The surface this antibody covers is mostly helix: one long face lined with arginines and glutamates, with a few nonpolar residues at one end and a tyrosine-bearing loop at the other. It belongs to a transcriptional regulator from Oscillochloridaceae, and the sequence below may be a single domain of it. Structures and outcomes alike are computed, not measured: every effect reported here rests on how a structure prediction model rated the interface.

Target sequence: MQKTRLKLVTIITEAILEDRMVRELKQLGVRGYTVTGEVRGEGTRGLPTVDFDGQSVRIETLVGHELADQIMAYVAENYFADYAVIVYSLDAEVLRSEKYL

Starting antibody, heavy chain (HC) and light chain (LC) variable domains: VH: EVQLVESGGALVQPGRSLRLSCAASGFTFSESAMHWVRQAPGKGLEWVSGITSRSRYRGYADSVKGRFTISRDNAKNSLYLQVNSLRAEDTALYYCVKIRDGFDPDEDEDHDISYWGQGTLVTVSS VL: DIVMTQFPLSLPVTPGEPASISCRSSQSLPEVFGLNLVDWYLQKPGQSPQLLIYLGSNRYSGVPDRFSGSGSGTDFTLKISRVEAEDVGVYYCMQSYVLLTFGQGTRLEIK

In silico complex, binder last:
């Protein structure tokens, strides 16, 4: 059983950005992702609990280290100033790594 | 080819309701955000409402908030706008708009543009 | 909301002369992949708006090269190097960074 080390990149963002963010991830080279709706939370720096409960989404993707850095830089450069967005990465091990490259 | 065909516009009295529909084809409807834009006779373009691909966000212009409801049925490739409590100022040609789904103009023009239907006319008159 | 302010609102032009239409956003629009999320449309009488320029400066297929778009930040411009009779109509700028908002329109007329 072979394991491959990748990064799990997670973006938590306003629901208004769901489709745009997914399109931008595809443009950066992401091959697969998952989206979880109705995410709630409170940030230490005044992240909006947007208009109503469940107005945030979580987008997750498993990618190589270089693409993970590109995604995080992209989100920081284009979204941090104007939107409530959180992006982070964690180390992950996967089987069948050909699906993610 | 992307096609958007609106229907449901009619002549109605103030206070009445209509349901506008937009049949979509030529793209993956379930992956696209959709919008309604209107144009009153002799006036400019006004964004009315928008909805994300999975309906997790629905937005409205202040002038229609509380009276209009946007929805979609991804199994039928259809976008809807329920227009209630109609007023004279709601008289307009209502367009269905597909927003762009790409950001690479080098090779992907078709993904980088927005598409518009021909519109459906709503006339509110006593 | 991001307000798009367009000027001039009326633009009479002698055929063969250049024309310039400006659009100013109420806030700076960041670039996405180096592209400005500003489009330009021409609406001829009785027709739906037709795309001229997308993503800041890219001409849509079939649009003559006398049309060009430019700008960044808060200031965006559509230029027509030599106006022709077929160019008459109302021009709209549109931003798609946050929802959709339109300029008021510029009516281009031949004088």
């Amino acid at each position: 059983m072979q394991k491959t080390r990748l990064k799990l990149v997670t973006i938590i963002t306003e629901a208004i950005l769901e489709d745009r963010m997914v399109r931008e991830l595809k443009q950066l080279g992401v091959r697969g992702y998952t989206v979880t709706g109705e995410v709630r939370g409170e940030g230490t720096r005044g992240l909006p609990t947007v208009d109503f409960d469940g107005q945030s989404v979580r987008i997750e993707t498993l990618v190589g280290h270089e693409l993970a850095d590109q995604i995080m830089a992209y989100v920081a450069e284009n979204y941090f100033a104007d939107y409530a967005v959180i992006v982070y990465s964690l180390d992950a091990e996967v089987l069948r790594s050909e699906k993610y490259l | 080819e992307v096609q958007l065909v609106e229907s449901g516009g009619a002549l109605v009295q103030p206070g009445r309701s209509l349901r506008l529909s937009c049949a979509a084809s030529g793209f993956t409807f379930s992956e696209s955000a959709m919008h309604w834009v209107r144009q009153a006779p002799g006036k400019g373009l006004e964004w009315v409402s928008g909805i994300t691909s999975r309906s997790r966000y629905r937005g409205y212009a202040d002038s229609v908030k509380g009276r209009f409801t946007i929805s979609r049925d991804n199994a039928k490739n259809s976008l809807y706008l329920q227009v209630n409590s109609l007023r004279a100022e709601d008289t307009a040609l209502y367009y269905c708009v597909k927003i762009r789904d790409g950001f690479d103009p080098d090779e992907d023009e078709d993904h980088d543009i927005s598409y518009w239907g021909q519109g459906t006319l709503v006339t509110v008159s006593s | 909301d991001i307000v798009m302010t367009q000027f001039p609102l009326s633009l009479p032009v002698t055929p063969g002369e250049p024309a310039s239409i400006s659009c100013r956003s109420s806030q700076s629009l960041p670039e996405v992949f180096g592209l400005n999320l500003v489009d330009w449309y021409l609406q001829k009488p009785g027709q739906s708006p037709q795309l001229l320029i997308y993503l800041g400066s890219n001409r849509y297929s079939g649009v003559p090269d006398r049309f060009s778009g430019s700008g960044s930040g808060t200031d965006f411009t559509l230029k027509i190097s030599r106006v022709e009779a077929e160019d008459v109509g109302v021009y709209y700028c549109m931003q798609s960074y946050v929802l959709l908002t339109f300029g008021q329109g510029t009516r281009l007329e031949i004088k």

Numbering simply counts along each chain as shown, so it will not match standard antibody schemes.

In the starting model, the heavy chain's CDR-H2 sits over the nonpolar end of the site. HC Thr52 and HC Tyr57 pack on target Ile16, Tyr57 also reaches target Ala15, and HC Arg56 forms a salt bridge with target Glu18. In CDR-H3, HC Asp101 pairs with target Arg23, and HC Phe103 lies against target Arg20, Glu24 and Gln27. The light chain brings LC Phe33 to target Glu24, Gln27, Leu28 and Tyr74, while LC Tyr97 contacts target Arg20, Asp82 and Tyr83. Each design below is compared with the baseline, meaning the best design so far.

### HC R56P + HC D104Q

This design falls far behind in the prediction, so the baseline stays as it was. HC Arg56, in CDR-H2, had packed on target Glu18 and Gly37 and held a salt bridge with Glu18. Proline has no charge to offer that glutamate, which may explain part of the loss. HC Asp104, in CDR-H3, had only grazed target Gln27. The model did not settle on a reliable arrangement for the variant, so its new contacts cannot be read, and the two mutations cannot be separated.

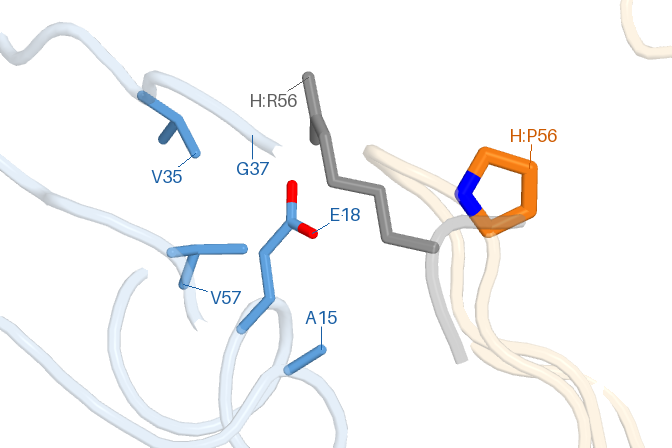
The R56P mutation in the heavy chain, with the old side chain in gray, the new one in orange and target residues Ala15, Glu18, Val35, Gly37 and Val57 in blue, the variant being laid onto the earlier design's pose. These views use one predicted model apiece and draw its polar contacts as dashes; a bond that most other predictions lack is treated as absent in the text.

### HC Y57F + LC V32A

Predicted binding is stronger, and both mutations carry forward into a new baseline. HC Tyr57 had packed on target Ala15 and Ile16; HC Phe57 keeps both and adds target Val50. A likely reason is that an aromatic ring without a hydroxyl suits this nonpolar patch. In CDR-L1, LC Val32 had packed on target Glu24, whereas LC Ala32 makes only light contact with target Tyr74 and Asn78. Neighbors moved too: HC Asp101 now packs on target Arg20, and HC Arg100 comes close to target Arg23, a pairing of like charges. The design does not show how much each mutation contributed.

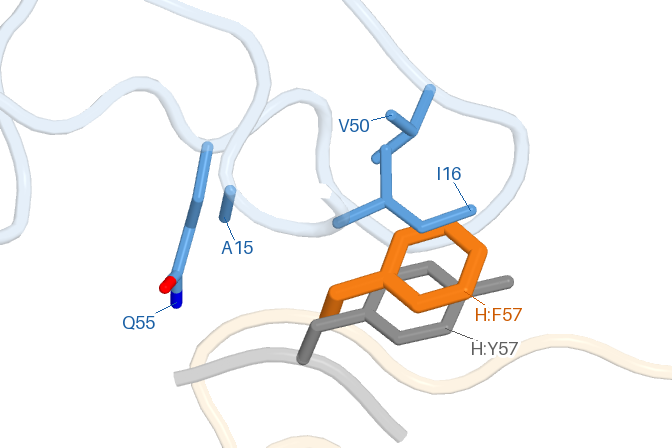
The Y57F mutation in the heavy chain, shown with target residues Ala15, Ile16, Val50 and Gln55.

### HC D101R + LC L99V

The pair is predicted to impair binding severely, and the baseline is unchanged. In that baseline, HC Asp101 formed salt bridges with target Arg20 and Arg23, and its backbone hydrogen-bonded to Arg23. Arginine swaps a negative charge for a positive one beside two positive residues, so repulsion is a plausible cause. LC Leu99, in CDR-L3, had packed on target Ile16; valine is a smaller nonpolar side chain. No dependable pose emerged, so the fate of either contact is unknown.

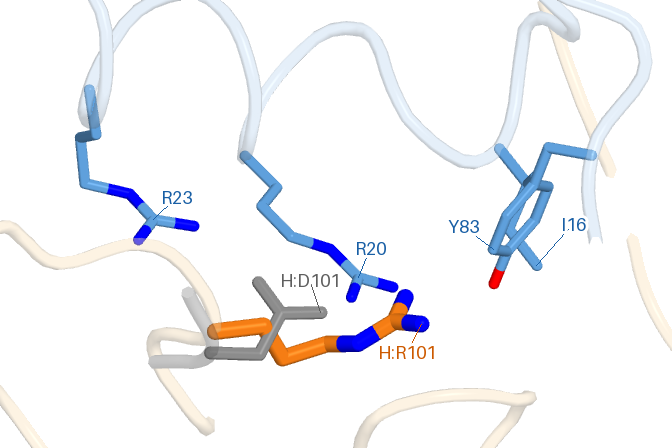
The D101R mutation in the heavy chain, laid onto the earlier design's pose, with target residues Ile16, Arg20, Arg23 and Tyr83.

### HC S114I + LC E31Q

This design comes out ahead in the prediction and becomes the baseline. Neither mutated position explains that directly. HC residue 114, late in CDR-H3, has no steady target contact as serine or as isoleucine. LC residue 31, in CDR-L1, stays at the fringe: the glutamate brushed target Asn78, and the glutamine brushes Tyr74 as well. The clearer changes are elsewhere. HC Glu31 gains a salt bridge with target Lys26, HC Ala33 packs on target Asp19, and the backbone of HC Phe103 hydrogen-bonds to target Gln27. HC Arg100 no longer crowds target Arg23, and easing that like-charge contact may have helped.

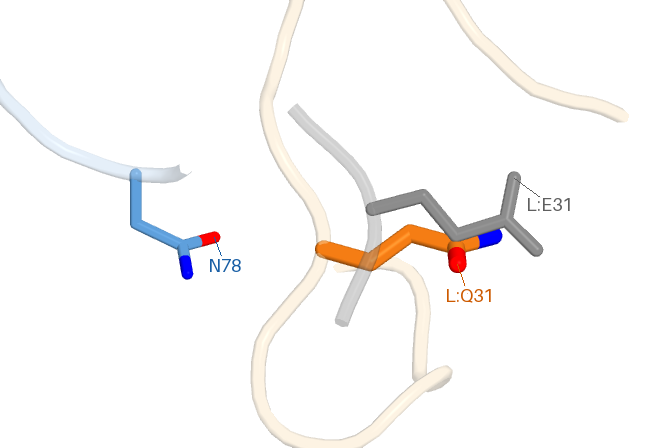
The E31Q mutation in the light chain, shown with target residue Asn78.

### HC R54K + LC P30G

Predicted binding is stronger once more, and both mutations join the baseline. HC residue 54, in CDR-H2, lies at the edge of target Glu18 and touches it only lightly as either arginine or lysine; both are positively charged. LC Pro30 had made slight contact with target Asn78 and Asp82, and LC Gly30 makes none that lasts. Nearby, the backbone of LC Phe33 gains a hydrogen bond to target Tyr74 and LC Tyr97 packs on target Asp82, while HC Phe103 loses its packing on target Gln27. These mixed shifts do not clearly account for the gain.

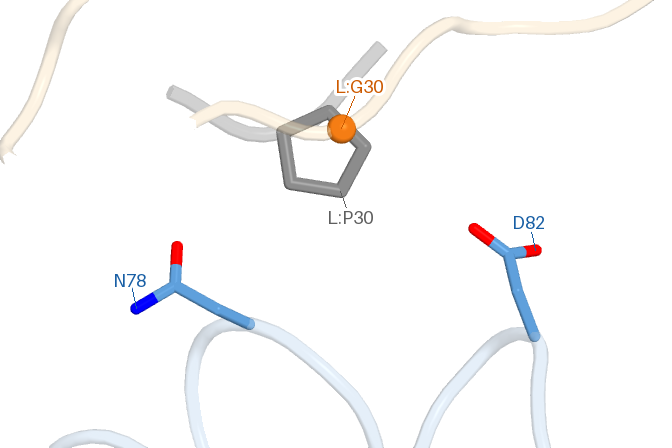
The P30G mutation in the light chain, shown with target residues Asn78 and Asp82.

### HC R56S + LC L37A

The result is a large predicted loss, and the baseline holds. HC Ser56 keeps a hydrogen bond to target Glu18 but gives up the salt bridge and the packing on Glu18 and Gly37. Serine is short and uncharged, a reasonable explanation for a weaker hold on the glutamate. LC residue 37, in CDR-L1, only skims target Arg20 as leucine or alanine. The damage reaches further, since HC Thr52 leaves target Ile16 for Asp19, and HC Asp101 loses its salt bridge with target Arg23.

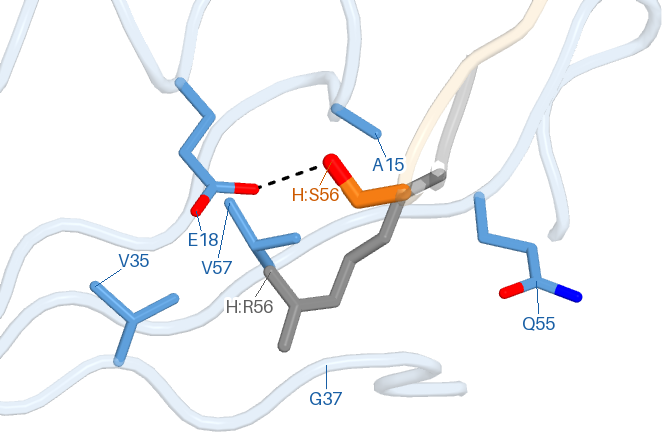
The R56S mutation in the heavy chain, shown with target residues Ala15, Glu18, Val35, Gly37, Gln55 and Val57.

### HC S32D + LC F33P

This design trails the baseline by a wide margin and is not carried forward. HC residue 32, in CDR-H1, had barely met target Asp19 and Arg23 as serine; as aspartate it forms a salt bridge with Arg23. Meanwhile HC Asp101 loses its own salt bridge with that arginine, so the charge pairing is moved rather than added. LC Phe33 had packed on target Glu24, Gln27, Leu28 and Tyr74, and LC Pro33 makes no steady contact at all. Losing that broad aromatic surface is a likely part of the cost, though the mutations were made together.

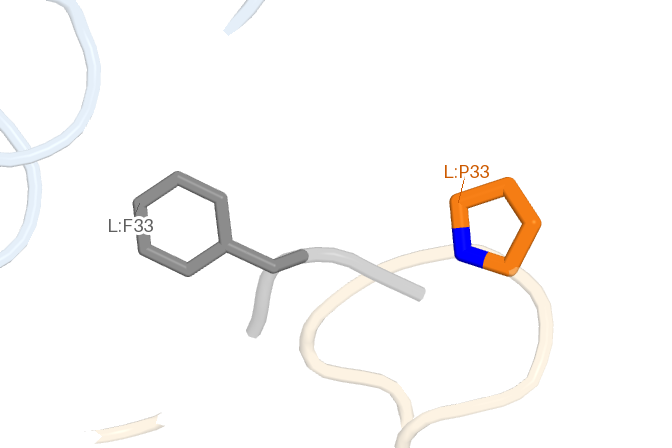
The F33P mutation in the light chain, with the old binder laid onto the new pose and no target residue close enough to be drawn.

### HC R56N + LC V98S

Predicted binding is much weaker, leaving the baseline in place. HC Asn56 hydrogen-bonds to target Glu18 and packs on Ala15, but the salt bridge and the packing on Gly37 are gone. As a neutral residue, asparagine cannot replace arginine's charge beside a glutamate. In CDR-L3, LC Val98 had packed on target Tyr83, while the smaller, polar LC Ser98 hardly reaches it. HC Thr52 also loses target Ile16. Either mutation could have contributed.

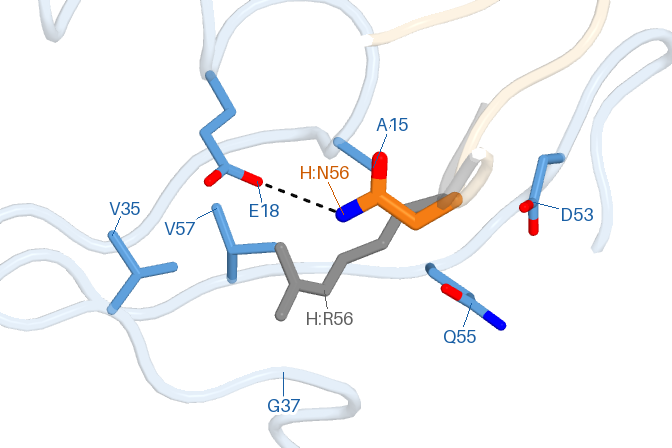
The R56N mutation in the heavy chain, shown with target residues Ala15, Glu18, Val35, Gly37, Asp53, Gln55 and Val57.

### HC F57I + LC L37Y

The pair comes out far behind in the prediction, so the baseline does not change. HC Phe57 had packed on target Ala15 and Ile16. Isoleucine is also nonpolar but has no aromatic ring, which suggests that greasiness alone may not be enough here. LC Leu37 had only slight contact with target Arg20, and tyrosine puts a larger side chain there. The variant's pose was too uncertain to say what either new residue touches.

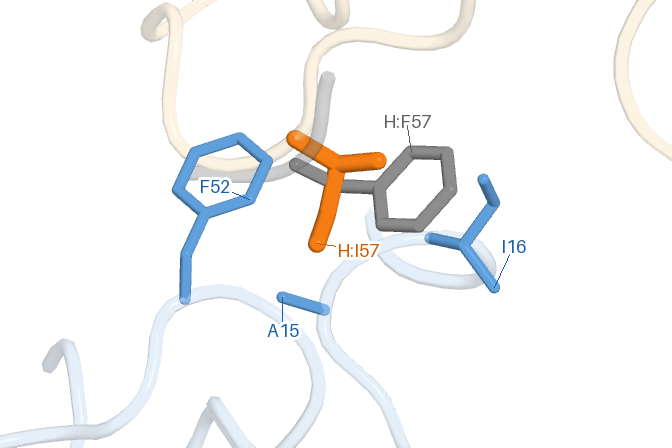
The F57I mutation in the heavy chain, shown with target residues Ala15, Ile16 and Phe52.

### HC D104L + LC Y97L

Together these are predicted to impair binding strongly, and the baseline stands. HC Leu104 gains real packing, on target Gln27, Leu28 and Tyr74, where aspartate had only grazed Gln27. LC Leu97 goes the other way: its backbone still hydrogen-bonds to target Arg20, but the packing on Arg20, Asp82 and Tyr83 and the hydrogen bond to Asp82 disappear. Leucine has neither a ring nor a polar group, so it cannot do tyrosine's double job. HC Asp101 also loses its salt bridge with target Arg23. The new nonpolar contacts did not make up for the whole.

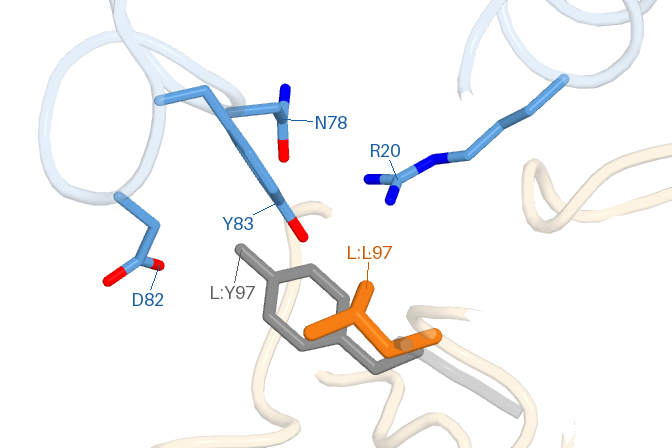
The Y97L mutation in the light chain, shown with target residues Arg20, Asn78, Asp82 and Tyr83.

### HC D104S + LC A32V

This one is predicted to bind less well, by a clear but not extreme margin, and the baseline is kept. Locally both positions gain: HC Ser104 hydrogen-bonds to target Gln27, and LC Val32 packs on target Glu24. Around them, HC Phe103 loses its packing on Glu24, LC Phe33 loses its backbone hydrogen bond to target Tyr74, and LC Tyr97 no longer packs on target Asp82. The bulkier valine may disturb its neighbors, but the pairing leaves that open.

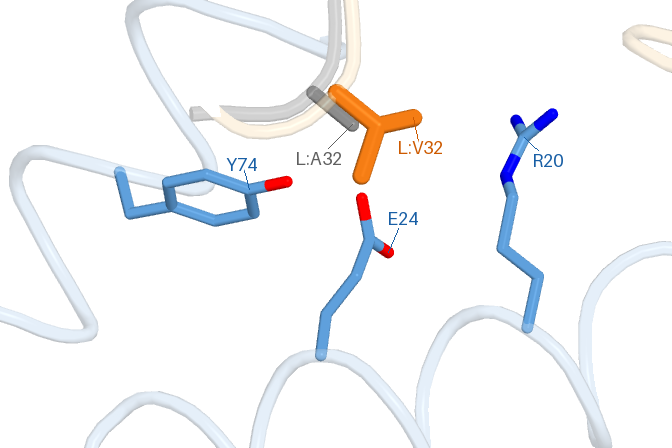
The A32V mutation in the light chain, shown with target residues Arg20, Glu24 and Tyr74.

### HC E31Y + HC F57L

Predicted binding drops sharply, and neither mutation is retained. HC Glu31, in CDR-H1, had formed a salt bridge with target Lys26, and its backbone had hydrogen-bonded to target Arg23. Tyrosine lacks the negative charge that lysine pairs with. HC Leu57, like isoleucine before it, is nonpolar without being aromatic. Both are plausible sources of the loss, but the modelled complex was too unsettled to show which contacts survive.

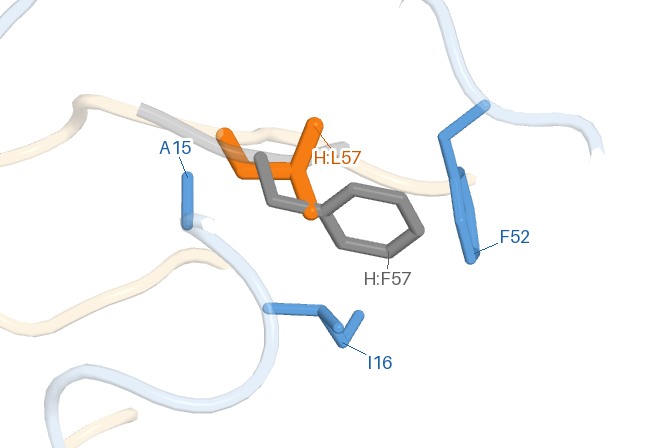
The F57L mutation in the heavy chain, shown with target residues Ala15, Ile16 and Phe52.

### HC S53Y + LC A32V

The design lands far behind the baseline, which remains in force. On contacts alone this is surprising. HC Ser53, in CDR-H2, had hydrogen-bonded to target Asp19 through its backbone and with a further hydrogen bond. HC Tyr53 keeps the backbone bond, adds a hydrogen bond to target Glu18, and packs on both acids. Yet HC Thr52 loses target Ile16 and HC Phe103 loses target Glu24, so tyrosine's size may have cost more than it brought. LC Val32 again packs on Glu24, and its share of the result is unknown.

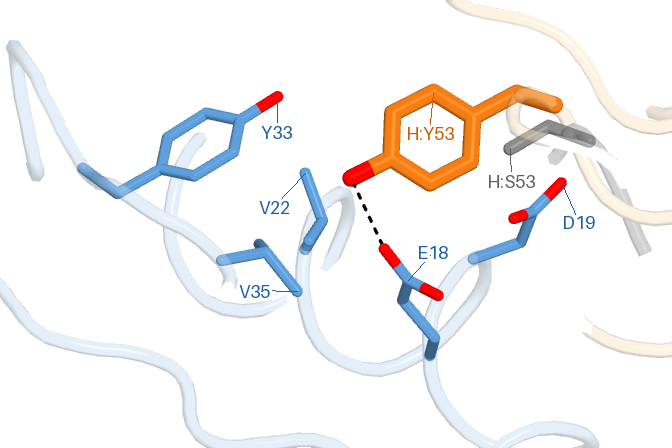
The S53Y mutation in the heavy chain, shown with target residues Glu18, Asp19, Val22, Tyr33 and Val35.

### HC D101E + HC D104Q

Here the prediction is essentially level with the baseline, which is kept. HC Glu101 packs on target Arg23, though the salt bridge seen with aspartate is no longer listed among its contacts. Both residues are negatively charged, which may be why the swap is tolerated. HC Gln104 packs on target Gln27, as does HC Phe103. D104Q also appeared beside R56P in a design that fared far worse, which hints that the proline was the heavier burden there.

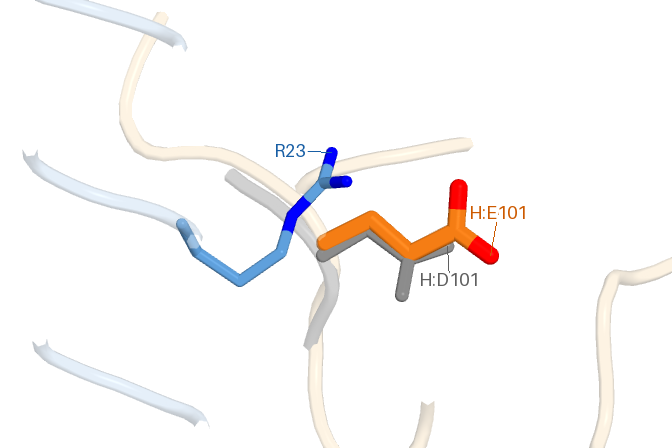
The D101E mutation in the heavy chain, shown with target residue Arg23.

### HC S32E + HC K54N

A large predicted loss follows, and the baseline is untouched. HC Ser32 had sat lightly between target Asp19 and Arg23, and HC Lys54 lightly against target Glu18. Glutamate brings a negative charge near Asp19, while asparagine removes a positive one near Glu18; both could make the electrostatics less favorable. The variant had no trustworthy pose, so this remains a guess.

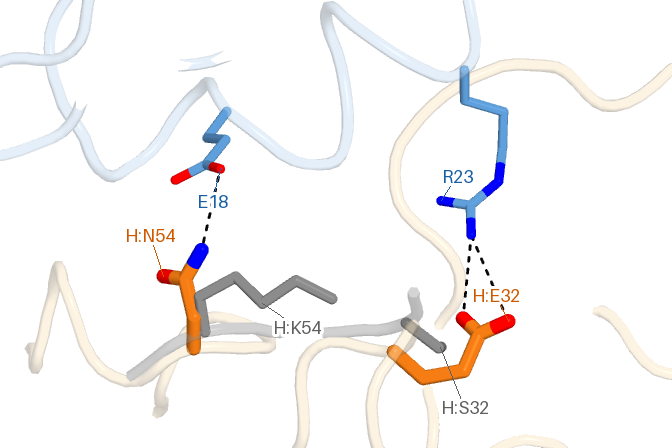
The S32E and K54N mutations in the heavy chain, shown with target residues Glu18 and Arg23.

### HC S32F + LC F33R

The pair is predicted to bind far more weakly, and the baseline carries on. LC Phe33 had packed across target Glu24, Gln27, Leu28 and Tyr74, with a backbone hydrogen bond to Tyr74. Arginine trades that nonpolar ring for a charged chain, a poor match for Leu28 even with Glu24 nearby. HC Phe32 puts a bulky ring where a small serine had made only light contact. With no reliable pose, the blame cannot be divided.

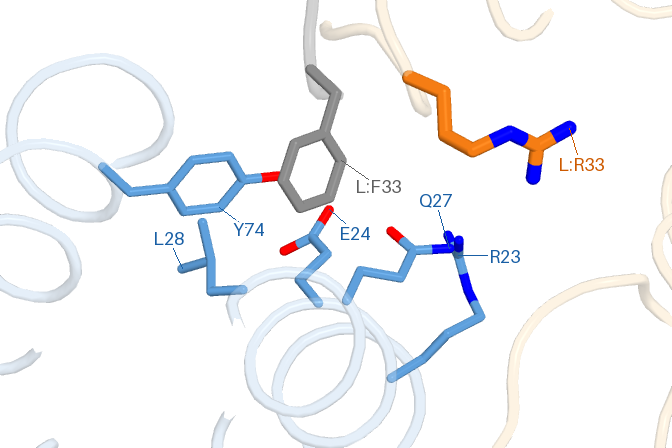
The F33R mutation in the light chain, shown with target residues Arg23, Glu24, Gln27, Leu28 and Tyr74.

### HC D101W + LC Y97W

This design comes out well behind, and the baseline stays. HC Trp101 packs on target Arg23 but cannot form the salt bridge that aspartate did, a probable part of the cost. LC Trp97 looks well placed: it keeps the hydrogen bond to target Asp82 and the backbone bond to Arg20, adds a backbone bond to Tyr83, and packs on Arg20, Asn78, Tyr79 and Tyr83. Plentiful contacts did not rescue the prediction.

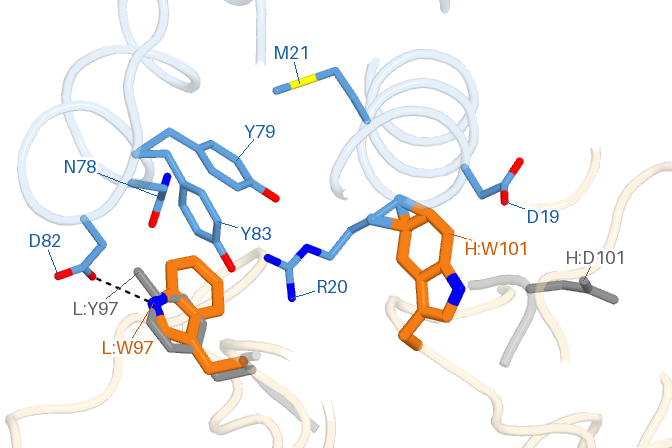
The Y97W mutation in the light chain and D101W in the heavy chain, shown with target residues Asp19, Arg20, Met21, Asn78, Tyr79, Asp82 and Tyr83.

### HC R56Q + LC A32S

Predicted binding is weaker, though not drastically, and the baseline is kept. HC Gln56 packs on target Gly37 and Val57, and its side chain hydrogen-bonds to the backbone of target Glu38. What it lacks is arginine's positive charge, and with it the salt bridge to Glu18. LC Ser32 gains a hydrogen bond to target Glu24, where alanine had made only faint contact. That gain did not offset the overall loss.

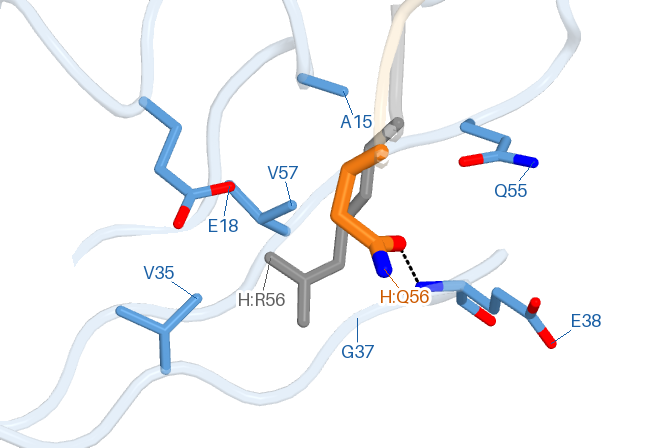
The R56Q mutation in the heavy chain, shown with target residues Ala15, Glu18, Val35, Gly37, Glu38, Gln55 and Val57.

### The best design

The best design is therefore the baseline set by HC R54K + LC P30G. It carries HC R54K, Y57F and S114I with LC P30G, E31Q and V32A, and its predicted binding is far stronger than the starting antibody's.

Final antibody: VH: EVQLVESGGALVQPGRSLRLSCAASGFTFSESAMHWVRQAPGKGLEWVSGITSKSRFRGYADSVKGRFTISRDNAKNSLYLQVNSLRAEDTALYYCVKIRDGFDPDEDEDHDIIYWGQGTLVTVSS VL: DIVMTQFPLSLPVTPGEPASISCRSSQSLGQAFGLNLVDWYLQKPGQSPQLLIYLGSNRYSGVPDRFSGSGSGTDFTLKISRVEAEDVGVYYCMQSYVLLTFGQGTRLEIK

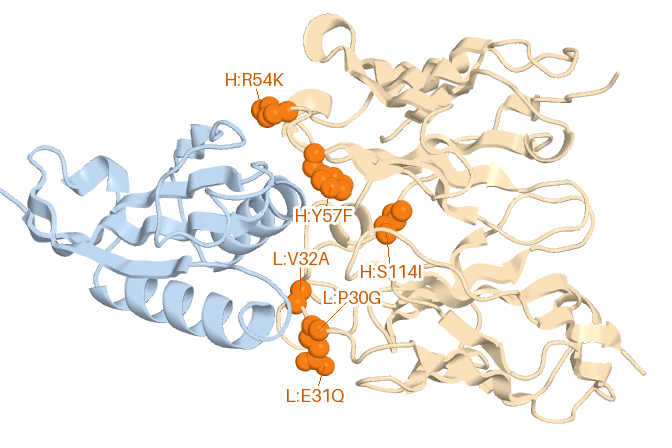
The whole final complex, with the target in pale blue, the binder in pale orange and the side chains that differ from the start as orange spheres.

### What this target wants from a binder

The predictions favor a binder that matches charge along the helix and places aromatic rings at a few fixed points. HC position 56 is best as arginine, facing target Glu18: proline, serine, asparagine and glutamine all appeared in weaker designs, with glutamine's the mildest loss. HC position 101 wants an acid for target Arg23. Aspartate and glutamate came out level, while arginine and tryptophan were in designs that fell far behind. HC Glu31, paired with target Lys26, fits the same pattern on the evidence of a single design.

HC position 57 favors an aromatic side chain against target Ala15 and Ile16, with phenylalanine ahead of tyrosine and both branched alternatives far behind. LC Phe33 appears to want to stay a nonpolar ring, and LC Tyr97 to stay tyrosine, since neither leucine nor tryptophan replaced it successfully. Small residues look safest at HC 53, HC 32 and LC 32, although every test there came with a second mutation, so these lessons are tentative.

What to avoid is positive charge facing target Arg20 and Arg23, neutral replacements opposite target Glu18, and extra bulk where a small residue already fits. Added contacts are a poor guide by themselves: several designs gained them locally and still lost ground in the prediction.